The target is a CutA1 divalent ion tolerance family protein from Neoehrlichia.

Target sequence: MKDNLVLIYTTISNNEDAYHIVNILLQEKLVICANIFHSITSMYYWENTIQNNKECVIIMKTSKYLYKKALQKIKNIHPYKIPLITTIHPDKTNNEFLHWMNSYFTQQHYSNKK

Starting nanobody, numbered sequentially: QVQLQESGGGLEQPGGSLRLSCATSGVNLNRFNVGWYRQAPGKQRELVATFRYTGSTEYADFVEGRFTISRDNAKNTVYLQMNGLRPEDTAVYYCHAEQRIRPGLGSDHYWGQGTQVTVSS

Here is the predicted structure of the unmutated complex.
């Protein structure tokens, strides 16, 4: 059974660009936090050879109620013509994190009478 | 169908000012780098200034603080304010847009038709 946490996975060319995306999503209160993994190796076939390049991975954490808005925002600001922007829906997350996340988003997006 | 339309070129005296405009369509300024190149007769096209999709700016060394690039996302327009014009600034100025496809696959490049800037005494 899926819980209220949704992870958003994307890749991007460098640290500066990764910080740019994450800062926007945090400022707009569409994600609660993010992890940036820099200097990862991306490998793929292109022009009949295996190639590799350095990239960053971004994992952003949001709720099942906000992730569609977050995806749309990321799509509108991601610099790649063909980006990967995908969601991961965990089966179970510890209650302490879920309570913190749900309380955070209630404070930022909803009235106190929710 | 990206389209770039320059305007604002013309004839000016040394020390004068011009403001170039690049009206864009089919370009998302939050995802494309948009800027200016110039080409004088018999010379290679060279970068003048670029406004990165992140909001950061880059200038060629020869600009020496005389030009300022800016953008207006609501109007989908990028500007080059050119102050302290010199005869060596005489060139056709091209608006340029770039979007990276993915790492290792290069970029798409788009060019306007150019606007003539002439600086003469």

All structures and binding outcomes here were computed from models of the complex, not measured.

## Mutant 1: T54->N/D108->N

In the starting binder, T54 in CDR2 rested against target H20, and D108 in CDR3 formed a salt bridge with target K81. Changing both to asparagine was predicted to be very harmful. No reliable pose emerged, so the loss of the charge pair was only a possible cause.

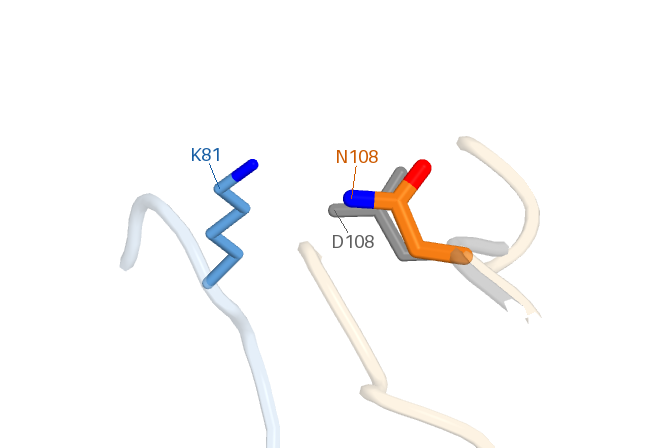
D108->N overlaid on the earlier pose, with the old side chain gray, the new one orange and target K81 blue. Each close-up shows one of several predicted models, with close polar atoms joined by dashes; the text counts only contacts that most of the models share.

## Mutant 2: Y53->F

Y53 in CDR2 lay against target D17, H20 and P79 and hydrogen-bonded to D17. The change was computed to be favorable and gave a new running best. Phenylalanine kept the packing without the hydrogen bond, suggesting that the ring mattered and the hydroxyl did not repay the cost of shedding water.

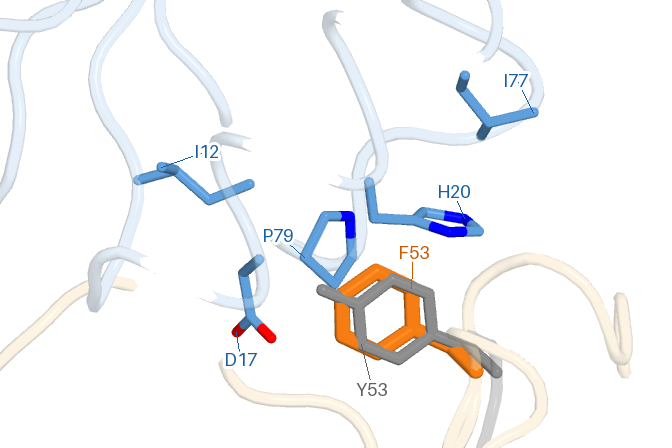
Y53->F among target D17, H20 and P79.

## Mutant 3: F53->Y/T54->R

This mutant returned the hydroxyl to the ring beside target D17, H20 and P79, and replaced T54, which touched H20, with arginine. The predicted effect was strongly negative, and the binder could not be placed with confidence. Undoing the previous gain probably contributed, while arginine's share was unclear.

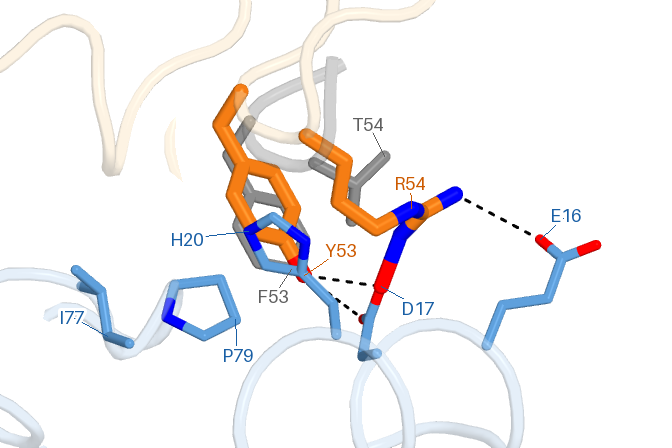
F53->Y/T54->R near target E16, D17, H20 and P79.

## Mutant 4: R31->H/R102->F

R31 in CDR1 lay along target N76, I77 and H78 and hydrogen-bonded to the backbone of H78 and Y80. R102 in CDR3 touched target I82 and bonded to its backbone. Replacing both was computed to be highly unfavorable, with no dependable pose. The rings probably could not reproduce arginine's far-reaching hydrogen bonds, though either change could have been responsible.

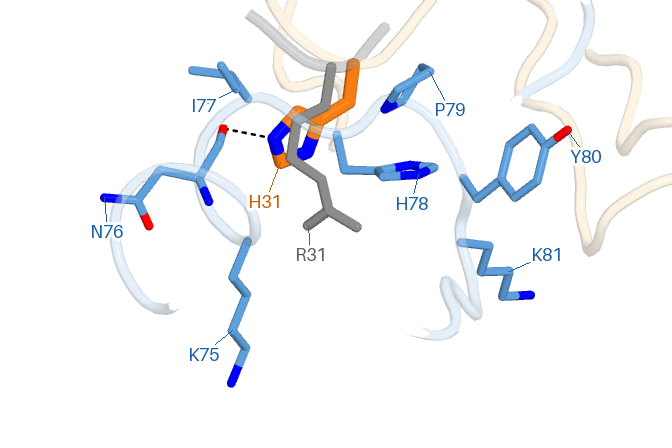
R31->H beside the target stretch from K75 to K81.

## Mutant 5: L29->F/P103->S

L29 in CDR1 had no stable target contact, while P103 in CDR3 sat against target N53, E55 and Y80. The pair was predicted to be harmless but offered no clear gain and was not kept. F29 also made no lasting contact. S103 touched target Y80 and hydrogen-bonded to N53 and E55, perhaps an even trade for proline's packing and rigidity.

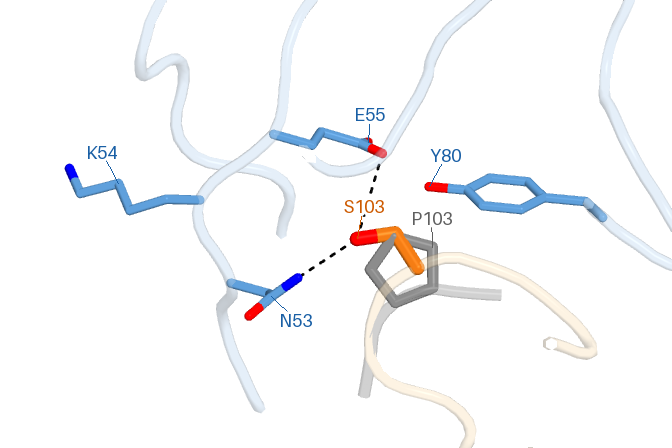
P103->S with target N53, E55 and Y80.

## Mutant 6: N33->D/P103->K

The same proline, against target N53, E55 and Y80, was changed together with N33, a CDR1 residue without persistent target contact. The predicted effect was positive, and both changes were carried forward.

K103 lay along target S13, N53 and E55, hydrogen-bonded to the backbone of S13 and K54, and bonded through its own backbone to Y80. Binder R102 also gained contact with target Y80. Lysine's reach and charge plausibly suited this polar patch, but D33, though still not engaging the target, may have helped indirectly.

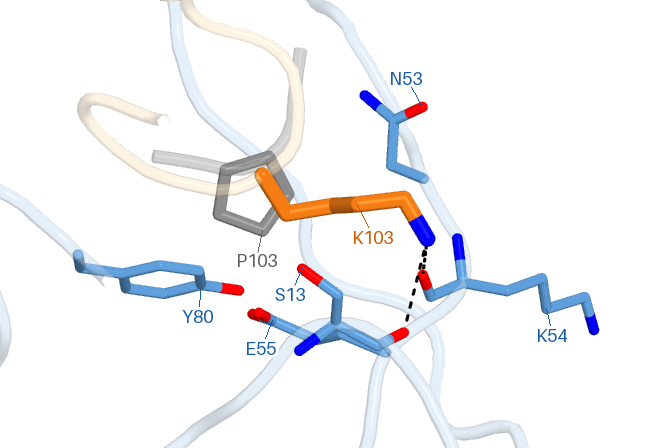
P103->K with target S13, N53, K54, E55 and Y80.

## Mutant 7: R52->D/K103->T

R52 in CDR2 formed salt bridges with target E16 and D17, and K103 reached the target backbone at S13 and K54. This mutant was predicted to be very harmful. D52 made no stable contact, probably repelled by the acidic helix. T103 hydrogen-bonded to target E55 and Y80 but no longer reached S13 or K54. A new salt bridge from binder R100 to target D17 evidently did not compensate.

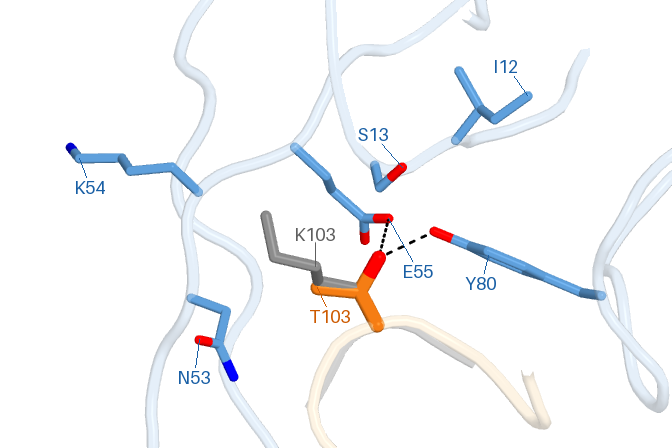
K103->T with target S13, N53, K54, E55 and Y80.

## Mutant 8: T54->L/D108->W

Larger, hydrophobic residues replaced T54, next to target H20, and D108, the partner of target K81. The result was computed to be strongly unfavorable. Without a trustworthy pose, the new contacts were unknown, but as in mutant 1, the acid facing K81 had been removed.

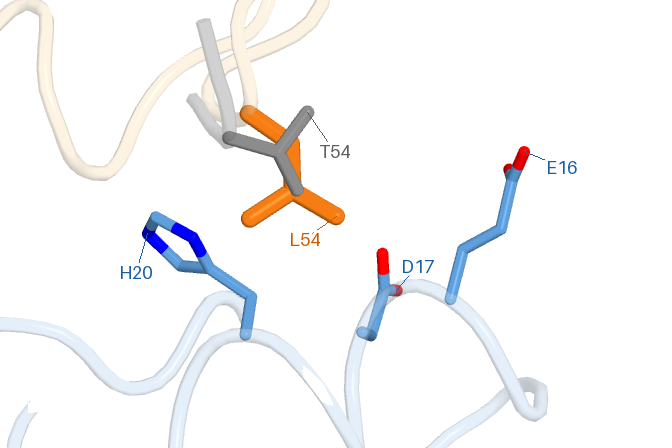
T54->L near target E16, D17 and H20.

## Mutant 9: T54->S/I101->L

T54 touched target H20, while I101 in CDR3 leaned on target I82 and paired backbone to backbone with K81 and I82. The predicted effect was neutral, leaving the running best unchanged. S54 stayed against target H20 and added a bond to it from its own backbone. L101 lost the packing but kept the main-chain pairing, which may have preserved enough of the fit.

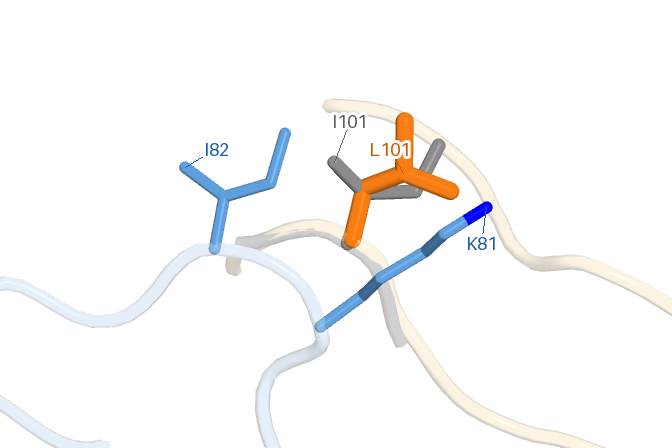
I101->L beside target K81 and I82.

## Mutant 10: T54->N/R100->Q

T54, beside target H20, was changed along with R100 in CDR3, which hydrogen-bonded to target S13, touched Y80 and paired with the K81 backbone. The combination was predicted to be helpful and became the running best.

Q100 preserved arginine's contacts. N54 stayed against target H20, bonded to it through its backbone and added hydrogen bonds to E16 and D17. The backbone of binder K103 also bonded to target Y44. The network around N54 was a plausible source of the gain, although neither change was isolated. Its success here pointed toward D108->N as the trouble in mutant 1.

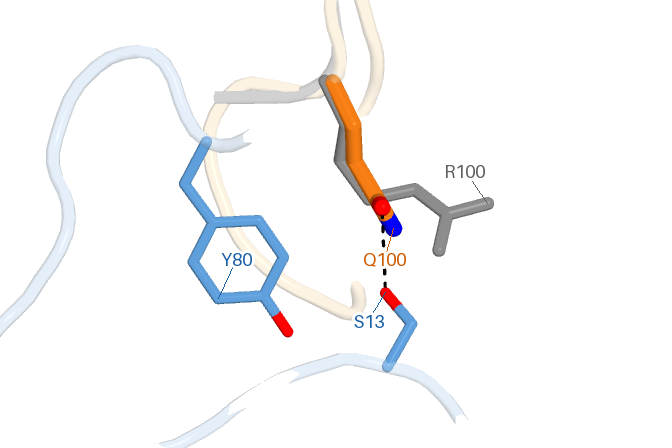
R100->Q with target S13 and Y80.

## Mutant 11: R31->L

R31 now hydrogen-bonded to the target backbone at K75, H78 and Y80 while lying along N76, I77 and H78. This single change was computed to be highly unfavorable. Leucine touched only I77, and other binder contacts disappeared: N28 with target N76, N30 with target I77, and the N54 backbone bond to target H20. Arginine apparently anchored the region by donating hydrogen bonds to carbonyls around the end of a target helix.

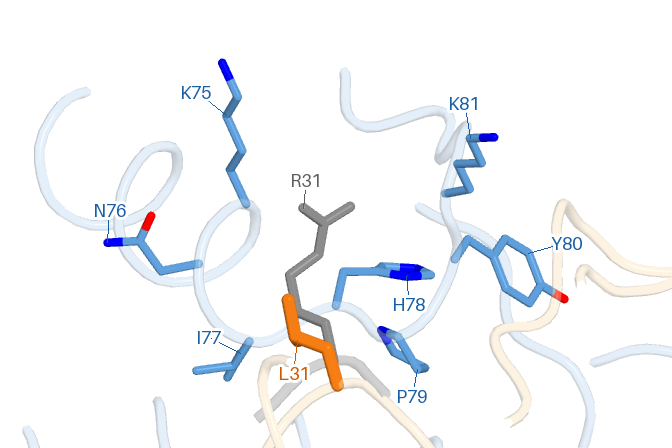
R31->L beside target K75 through K81.

## Mutant 12: R31->I/L105->I

Isoleucine replaced both R31, at that helix end, and L105 in CDR3, which rested on target Y44 and W46. The predicted effect was negative. I105 retained its aromatic partners. I31 touched target I77, H78 and P79 without hydrogen bonding, and binder N28, N30 and Q99 lost contacts, making position 31 the likelier cause.

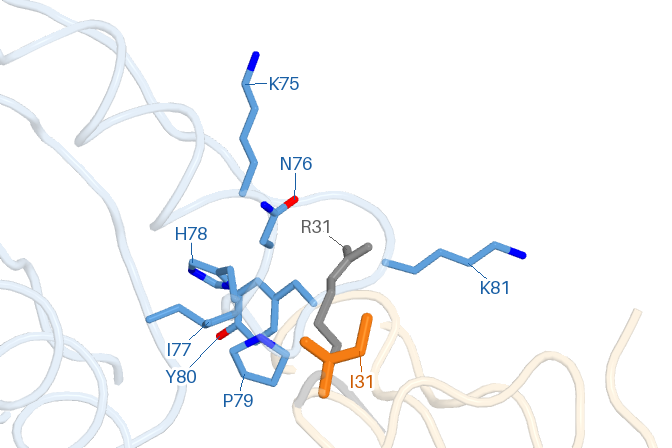
R31->I near target I77, H78 and P79.

## Mutant 13: R102->M/D108->W

R102 lay against target Y80 and I82 and bonded to the I82 backbone, while D108 paired with target K81. The mutant was predicted to be very harmful. M102 and W108 touched the same partners without the hydrogen bond or salt bridge, and binder Q100 lost contact with target Y80. Nonpolar contact seemed a poor substitute at one or both positions.

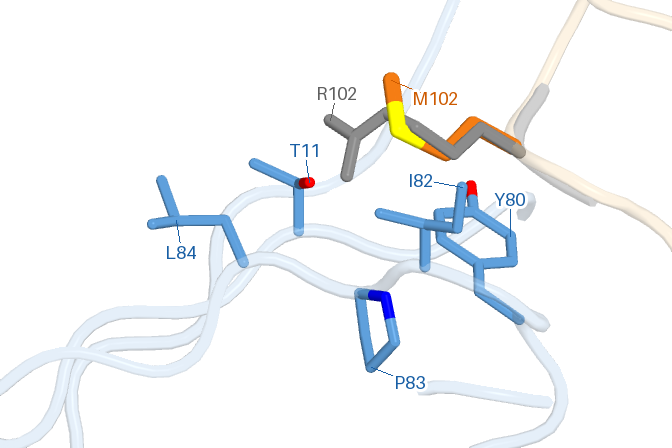
R102->M with target T11, Y80, I82, P83 and L84.

## Mutant 14: N54->T/L105->G

N54 bonded to target E16, D17 and H20, and L105 covered target Y44 and W46. The predicted effect of replacing them was strongly negative. T54 merely touched H20, and G105 had no lasting contact. Binder R102 also let go of target I82, and K103 lost its bond to target S13. Glycine may have loosened CDR3 while threonine thinned the CDR2 network.

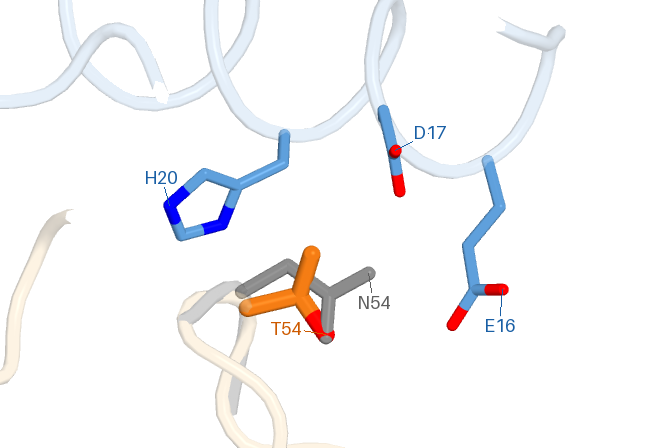
N54->T facing target E16, D17 and H20.

## Mutant 15: R31->M/I101->Y

R31 held the target backbone at K75, H78 and Y80, and I101 touched target I82 while pairing with the K81 and I82 backbone. The changes were computed to be unfavorable. M31 only lay against target N76 and I77. Y101 kept the pairing but shifted its packing to target K81, and binder Q100 lost contact with target Y80. The missing arginine hydrogen bonds were again a likely factor.

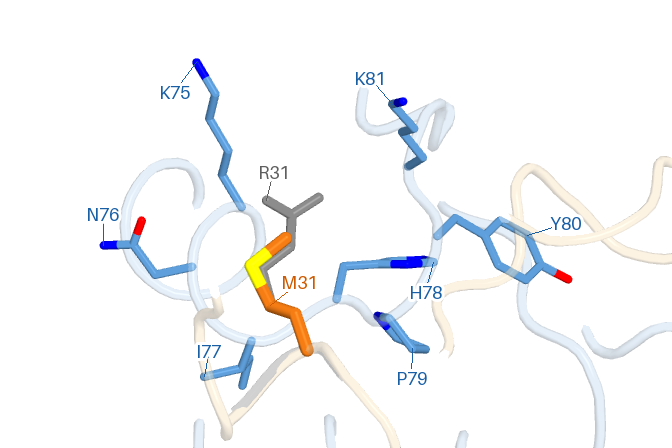
R31->M alongside target K75 through K81.

## Mutant 16: N54->R

Arginine replaced the asparagine that bonded to target E16, D17 and H20. The change was predicted to be harmful. R54 touched E16 and H20 and formed a salt bridge with D17, but binder R52 lost its salt bridges and binder S56 its bond to target E16. The new arginine probably competed for an acidic patch that was already occupied.

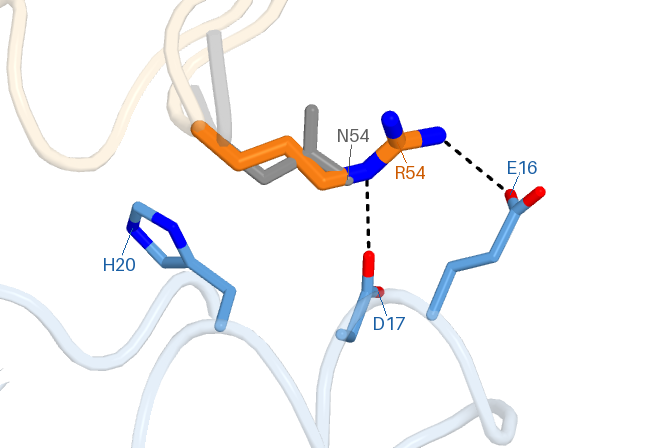
N54->R facing target E16, D17 and H20.

## The final design

Mutant 10 was the overall best, carrying N33->D/Y53->F/T54->N/R100->Q/P103->K, and was computed to be far more favorable than the start.

Final sequence: QVQLQESGGGLEQPGGSLRLSCATSGVNLNRFDVGWYRQAPGKQRELVATFRFNGSTEYADFVEGRFTISRDNAKNTVYLQMNGLRPEDTAVYYCHAEQQIRKGLGSDHYWGQGTQVTVSS

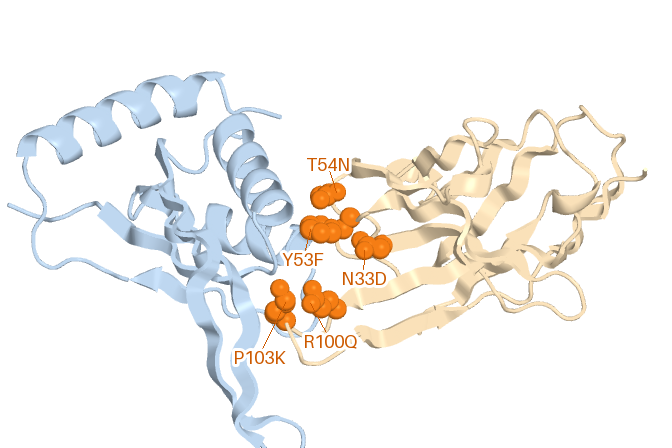
The final complex, with the target pale blue, the binder pale orange and side chains that differ from the start as orange spheres.

## What this target wants

The predictions favored arginine at binder position 31, bonding to the target backbone at K75, H78 and Y80. Every mutant that replaced it fared worse. Against the target helix bearing E16, D17 and H20, they favored arginine at 52, phenylalanine over tyrosine at 53, and a compact, neutral hydrogen-bonding residue such as asparagine at 54.

In CDR3, where the evidence came from paired changes, the favored designs kept the backbone of binder positions 100 and 101 paired with target K81 and I82, with some latitude in their side chains. They had arginine at 102 for the target I82 backbone, lysine at 103 reaching target S13 and K54, an aliphatic residue at 105 on target Y44 and W46, and aspartate at 108 opposite target K81.

The predictions argued against trading these polar anchors for hydrophobic bulk, putting an acid at 52, crowding R52 with another arginine at 54, or removing the side chain at 105.